# Tuning a minibinder against Rpo4

The starting design is a 75-residue minibinder that lays a strand along an edge of its target and sets helices and loops against the surrounding surface. That target is Rpo4, a subunit of the DNA-directed RNA polymerase of Staphylothermus marinus. All structures and binding effects here are computed, not measured in a laboratory.

Target sequence: MSRKPEFRVIETRLLSNPEALKLLSKAHSRIMEKEASAPFMIVKTLDYLKKFSKIDPDKAEEIRNILENYGLREESIVMLMNICPRNVDEARILLEYEERFIETKVVEEIVDKLKQYCRET

Starting binder: DRELEELAEQLRELFPGRDVVAFPLDSDDPSRIVPVPSPNARPGAPPRFRLVRTNTGDPFLVVPDAGPLMEALRQ

In silico complex, binder last:
Amino acid sequence: MSRKPEFRVIETRLLSNPEALKLLSKAHSRIMEKEASAPFMIVKTLDYLKKFSKIDPDKAEEIRNILENYGLREESIVMLMNICPRNVDEARILLEYEERFIETKVVEEIVDKLKQYCRET
Amino acid sequence: DRELEELAEQLRELFPGRDVVAFPLDSDDPSRIVPVPSPNARPGAPPRFRLVRTNTGDPFLVVPDAGPLMEALRQ
Repeated sequence: MSRKPEFRVIETRLLSNPEALKLLSKAHSRIMEKEASAPFMIVKTLDYLKKFSKIDPDKAEEIRNILENYGLREESIVMLMNICPRNVDEARILLEYEERFIETKVVEEIVDKLKQYCRET
Repeated sequence: DRELEELAEQLRELFPGRDVVAFPLDSDDPSRIVPVPSPNARPGAPPRFRLVRTNTGDPFLVVPDAGPLMEALRQ
């Protein structure tokens, strides 16, 4: 029988703003079922996330999975989802830290996929 | 209690020099919010949110550069 490991962090995952919004909104709702108010820190963080999320939080996992299939780094995926580039030129700026060349046709596909999820405003 | 202290230590190592807050995602207990202040925290870039999981399976939303939120905790 193996020893029970001590408490520790086993995984971290960078999140886009809409992904964080979905998760924290759910936690906020659970608190509000039991309490008259939520902690100020949660409310302030939600205000930030609502202001800066450009993708429907309920659709964020869907587009993240699509972007992951292009083999992008986690940091690039999150930047794409947070910024919602409108064209190839903007997307290439966000992809500069990929250590490989990504063909223009592929960058066009990425932008076209993002357009299906990103709000105009 | 002891779990939250160990989480705070590990977050200090993962985000050195930054004010960090972890929010429990599967708990309705606000006392499980974990502030991790740094004496040398600098005004920061926009927050980069992270999902953090522990070996006990508890998920947390981690917010680096949480200085303004630290101020709110003292109130």

Binder residues F49, L51, R53 and N55 form backbone hydrogen bonds along the target stretch from E6 to L15. The binder's first helix gathers around target F7, while binder F23 and L61 meet a largely hydrophobic helical face that includes target A20, L24, M41 and I42. Each trial is compared with the baseline, the best design up to that point.

## The helical face and its rim

Does the pair F23M and L51R raise binding? Prediction: it doesn't; binding is flat. At binder position 23, flexible methionine keeps the ring's contacts with target M41, I42 and T45 but loses L24. On the paired strand, binder R51 preserves leucine's backbone bond to target R13 and its contact with L15. It also lies against R13, bringing positive charges together, while binder R53 gains a salt bridge to target E11. These effects may offset one another.

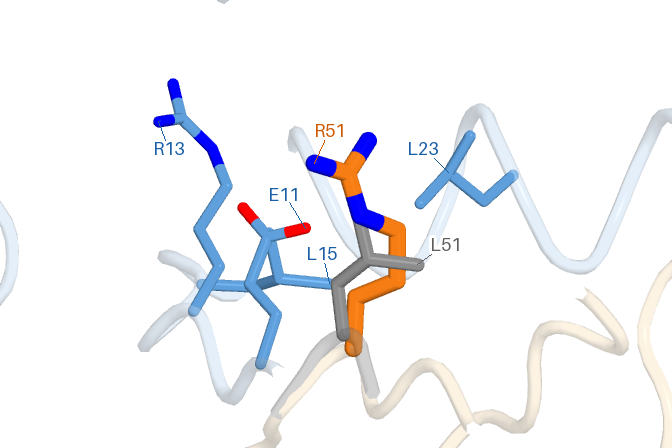
L51R with target E11, R13, L15 and L23, showing the old side chain in gray, the new one in orange and target residues in blue. In every panel, a dashed line is a polar contact in that particular model; the text goes by what most predictions agree on, which may be fewer bonds.

What happens to binding with D26W? Prediction: it stays roughly unchanged. The binder's loop aspartate forms a salt bridge with target R30, which the uncharged tryptophan only grazes. That bridge appears dispensable, though the bridge from binder R53 to target E11 turns up again and could compensate.

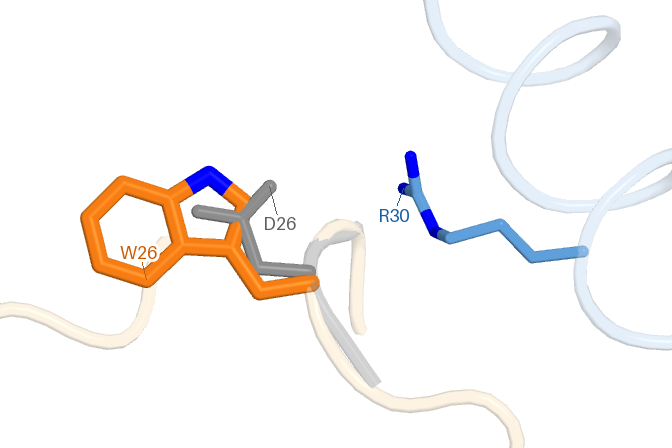
D26W beside target R30.

## The first helix and its neighbors

Is binding gained or reduced with E6N? Prediction: neither; it holds about level. Glutamate and the shorter, neutral asparagine both rest against target F7, suggesting that this spot on the binder's first helix needs no negative charge.

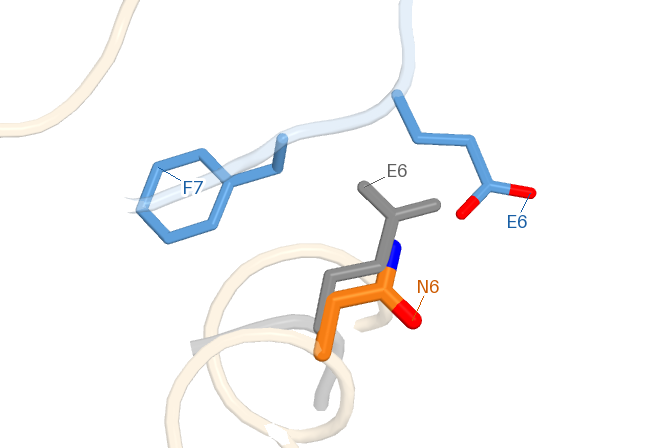
E6N near target E6 and F7.

Do L14R and F23L together strengthen binding? Prediction: they do. Binder L14, in the first helix, has no lasting target contact. Arginine reaches target V9 and T12 and hydrogen-bonds to the V9 backbone, a job suited to its long side chain and polar tip.

At binder position 23, the smaller leucine keeps target L24 and I42 while giving up M41 and T45. Binder L69, in the second helix, shifts from target M41 to T45 and Y48. The new bond and the repacking could each help, and this trial cannot separate them. Both substitutions enter the baseline.

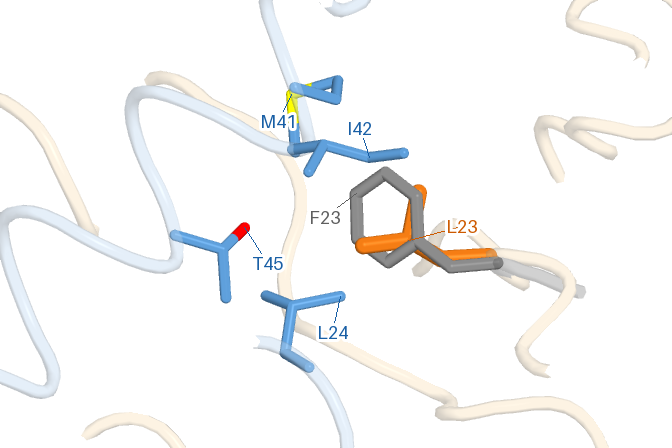
F23L among target L24, M41, I42 and T45.

How does binding respond to E6Q? Prediction: it hardly moves. In this baseline, binder E6 touches target F7 and hydrogen-bonds to its backbone. Glutamine loses the bond, stays against the ring and adds target P5. As with asparagine, a neutral amide seems an adequate replacement.

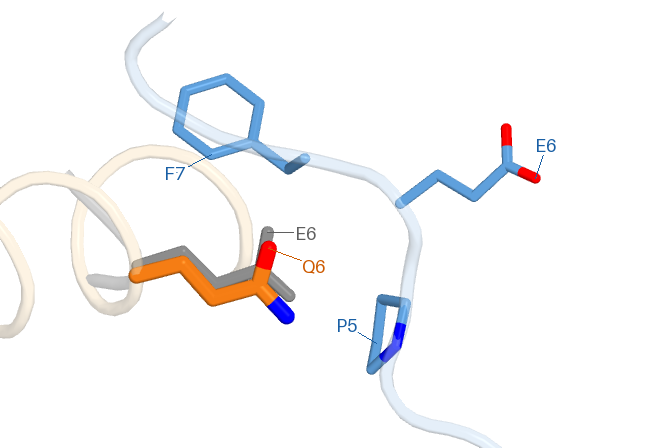
E6Q with target P5, E6 and F7.

## The paired strand and the flanking helices

Is binding gained or reduced with R50Y and E71P? Prediction: neither, to any clear degree. On the binder's paired strand, R50 lies against target L14, and tyrosine's flat ring covers R13 as well. Position 71, in the binder's second helix, has no stable target contact with either residue. Proline can disrupt a helix, and binder L23 and L25 both lose target L24, so a benefit from tyrosine could be masked. The baseline stays.

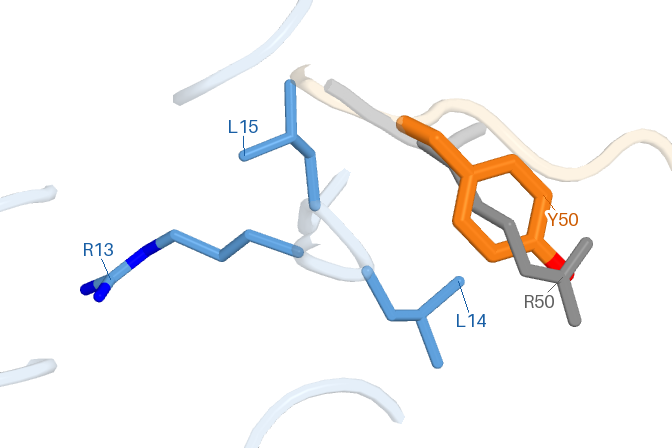
R50Y alongside target R13, L14 and L15.

Does combining R2Q with L11F raise binding? Prediction: it doesn't; it lowers it. Both sit in the binder's first helix. R2 only brushes target E6, and glutamine makes no persistent contact. Binder L11 has no regular partner on the target, whereas phenylalanine reaches V9. That added contact does not explain the decline. The bulkier ring might unsettle the helix, or the lost positive charge might matter.

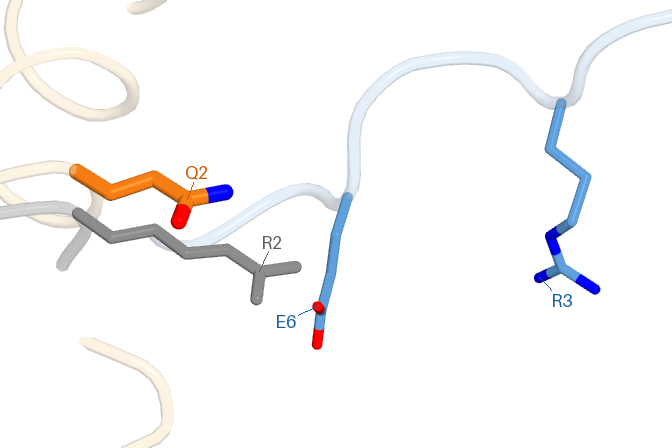
R2Q near target R3 and E6.

What happens if we go with L51M and D58K? Prediction: binding gets weaker. Binder M51 retains the backbone bond to target R13 and the contact with L15, and extends to target L23. In a binder loop, D58 skims target F7, while the oppositely charged lysine finds no partner. Elsewhere, backbone hydrogen bonds from binder L25 to target R30 and from binder L73 to target K51 disappear. Those losses may account for the drop, but neither substitution can be singled out.

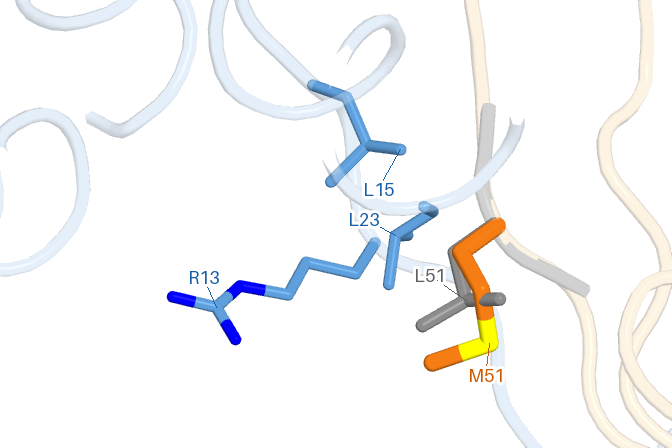
L51M with target R13, L15 and L23.

Is binding gained or reduced with Q10E and I33F? Prediction: reduced, by a lot. From the first helix, binder Q10 hydrogen-bonds to the backbone of target F7 and V9 and leans on R8 and V9. Glutamate keeps only the V9 contact. Its charged carboxylate cannot donate a hydrogen bond as glutamine's amide can, a plausible source of the damage. However, the binder's loop residue I33, which touches target P39, also grows into a ring that reaches M41, and that bulk may contribute.

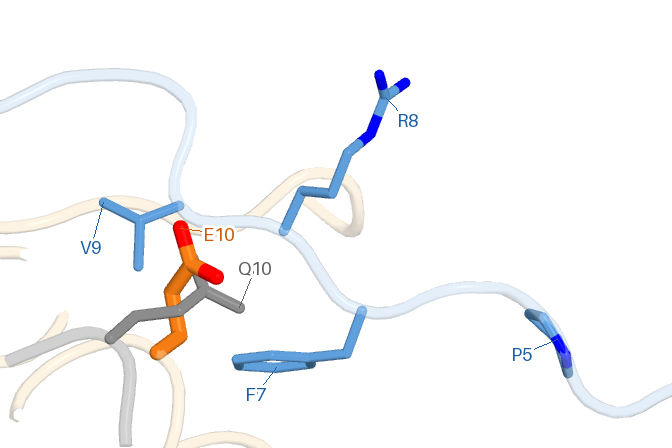
Q10E with target P5, F7, R8 and V9.

Does P68F improve binding? Prediction: it doesn't; binding is about the same. Proline, in the binder's second helix, has no sustained target contact, and phenylalanine only just reaches target Y48. A hydrophobic ring probably buries too little surface here to help.

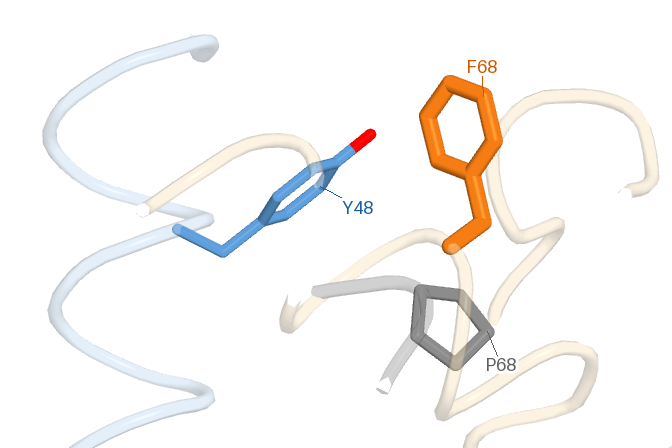
P68F near target Y48.

What does R50H do to binding? Prediction: it improves it. Like the arginine it replaces, binder H50 meets target L14, and it adds contact with R13. A compact, mostly neutral ring may sit more comfortably beside that positive residue than another arginine does. Tyrosine reaches the same partners without a gain, although alongside E71P, so the contacts alone don't explain histidine's advantage. The benefit belongs to this single substitution, and R50H joins the baseline.

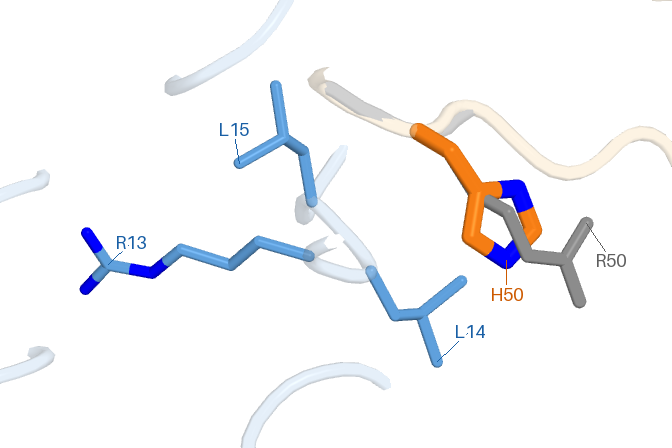
R50H alongside target R13, L14 and L15.

Is binding gained or reduced with E3R and L51V? Prediction: reduced. Position 3 in the binder's first helix stays against target F7 despite the charge reversal. Binder V51 keeps leucine's backbone bond to target R13 and its contacts with L15 and L23, though neighboring binder V52 loses target V9. The shorter valine may fill the site less well, but such similar contacts leave the cause uncertain.

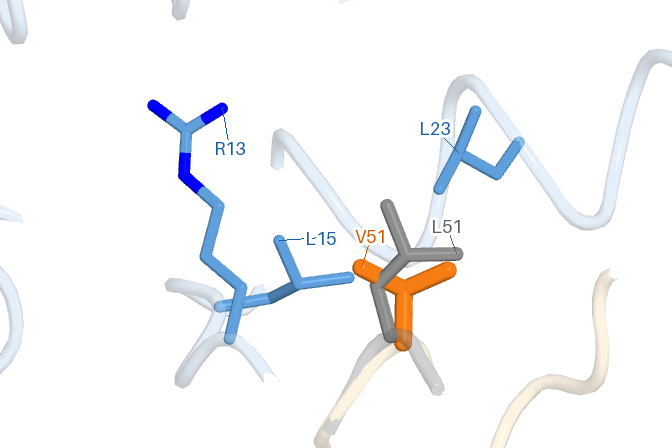
L51V with target R13, L15 and L23.

## The hydrophobic patch and surrounding contacts

Do L23F and R53K raise binding? Prediction: they don't; they lower it sharply. Restoring phenylalanine at binder position 23 adds target M41 and T45 to L24 and I42. On the paired strand, binder K53 keeps arginine's backbone bonds to target I10 and E11. Yet binder R14 loses its bond to target V9, binder Q10 loses its packing against V9, and binder H50 loses target R13. The larger ring may shift the binder at the expense of these contacts, though lysine's share is unknown.

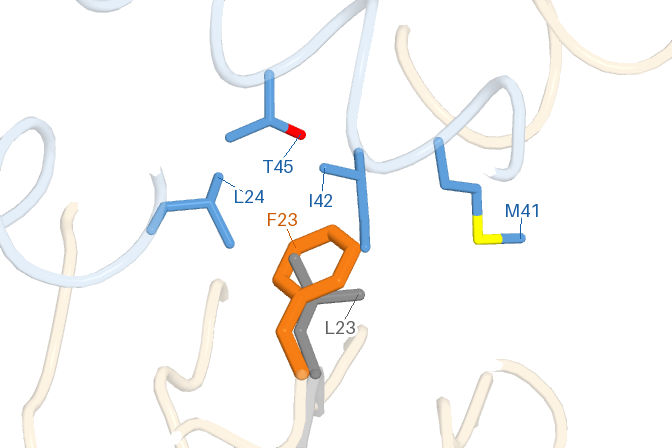
L23F among target L24, M41, I42 and T45.

What happens to binding with I33F and H50Y? Prediction: it gets much weaker. Binder F33 adds target I42 to isoleucine's contact with P39, while binder L23 loses both I42 and L24, as though crowded out. Binder Y50 meets target R13 and L14 just as histidine does. I33F features in both this steep decline and the one with Q10E, making it a suspect, but giving up histidine may cost something too.

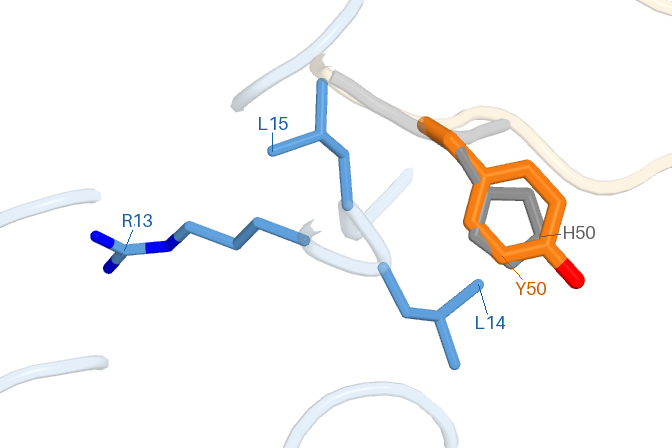
H50Y alongside target R13, L14 and L15.

Is binding gained or reduced with L61F? Prediction: greatly reduced. From another binder strand, L61 sits against target A20 and L24. Phenylalanine keeps those and adds L15, but binder L23 loses target L24, binder L25 loses target L23, and binder L73 loses its packing against target K51. As the only substitution, the ring is responsible, probably because it is too bulky to let its neighbors settle.

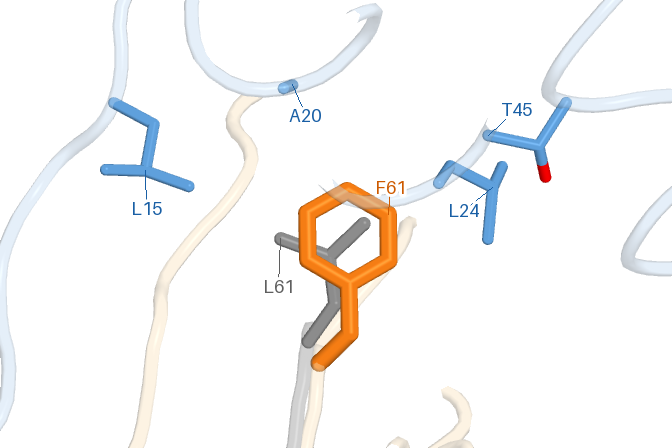
L61F among target L15, A20, L24 and T45.

Does pairing R2Q with P24K strengthen binding? Prediction: it doesn't; binding falls steeply. Binder position 2 has no consistent target contact before or after. Binder P24, on the strand carrying L23, faintly touches target A27, and lysine loses even that. Meanwhile, binder L23, L51 and L61 lose target L24, L23 and A20, respectively. Proline's rigidity may hold this hydrophobic patch in shape, although R2Q also appears in an earlier weakened design and cannot be cleared.

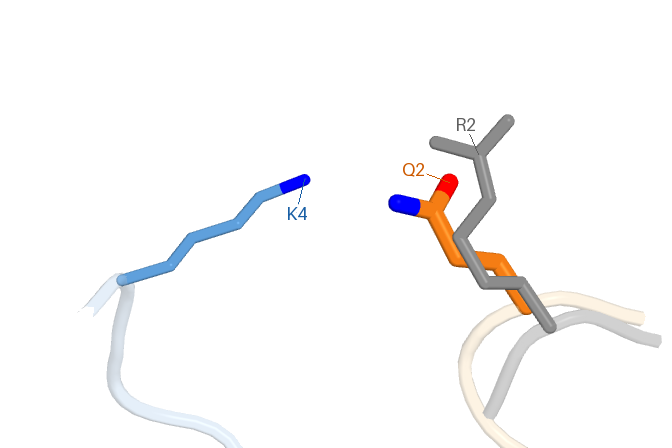
R2Q near target K4.

What happens if we try E6Q on this baseline? Prediction: binding is roughly unchanged. Glutamate and glutamine both lie against target F7 from the binder's first helix, again suggesting that charge matters little here. The baseline keeps E6.

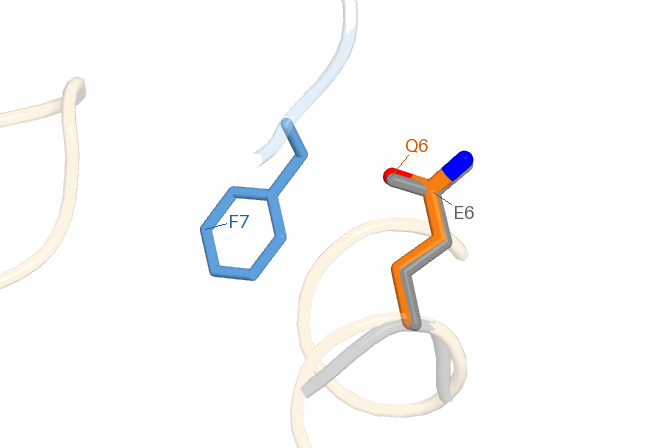
E6Q beside target F7.

## What Rpo4 wants from a binder

The best design carries L14R, F23L and R50H. It has a confidently modelled interface and is predicted to bind far better than the starting design.

Final binder: DRELEELAEQLRERFPGRDVVALPLDSDDPSRIVPVPSPNARPGAPPRFHLVRTNTGDPFLVVPDAGPLMEALRQ

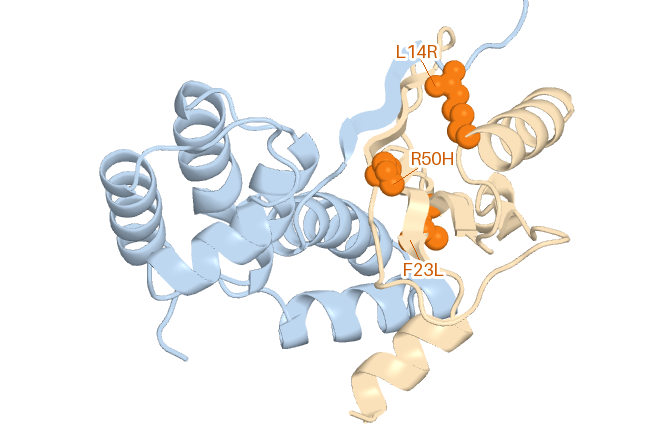
The whole final complex, with the target in pale blue, the binder in pale orange and side chains that differ from the start as orange spheres.

The predictions favor keeping the backbone pairing through binder F49, L51, R53 and N55, with histidine at position 50 against target R13 and L14. Beside that strand, they favor side chains that can donate hydrogen bonds to the target backbone around F7 and V9: binder Q10 and R14, although neither is tested alone.

On the helical face, the preference is for moderately sized aliphatic residues. Binder L23 meets target L24 and I42, binder L51 meets target L15 and L23, and binder L61 meets target A20 and L24. Binder I33 covers target P39, and the binder's second helix rests along target Y48. Binder position 6 tolerates neutral amides, while tryptophan at 26 and phenylalanine at 68 bring no predicted gain.

The clearest thing to avoid is phenylalanine at binder position 61. Evidence from paired substitutions also argues against phenylalanine at 23 or 33, glutamate at 10, and replacing P24 or R2. Around this hydrophobic patch, the predictions favor side chains that leave room for their neighbors over larger ones that touch more of the target.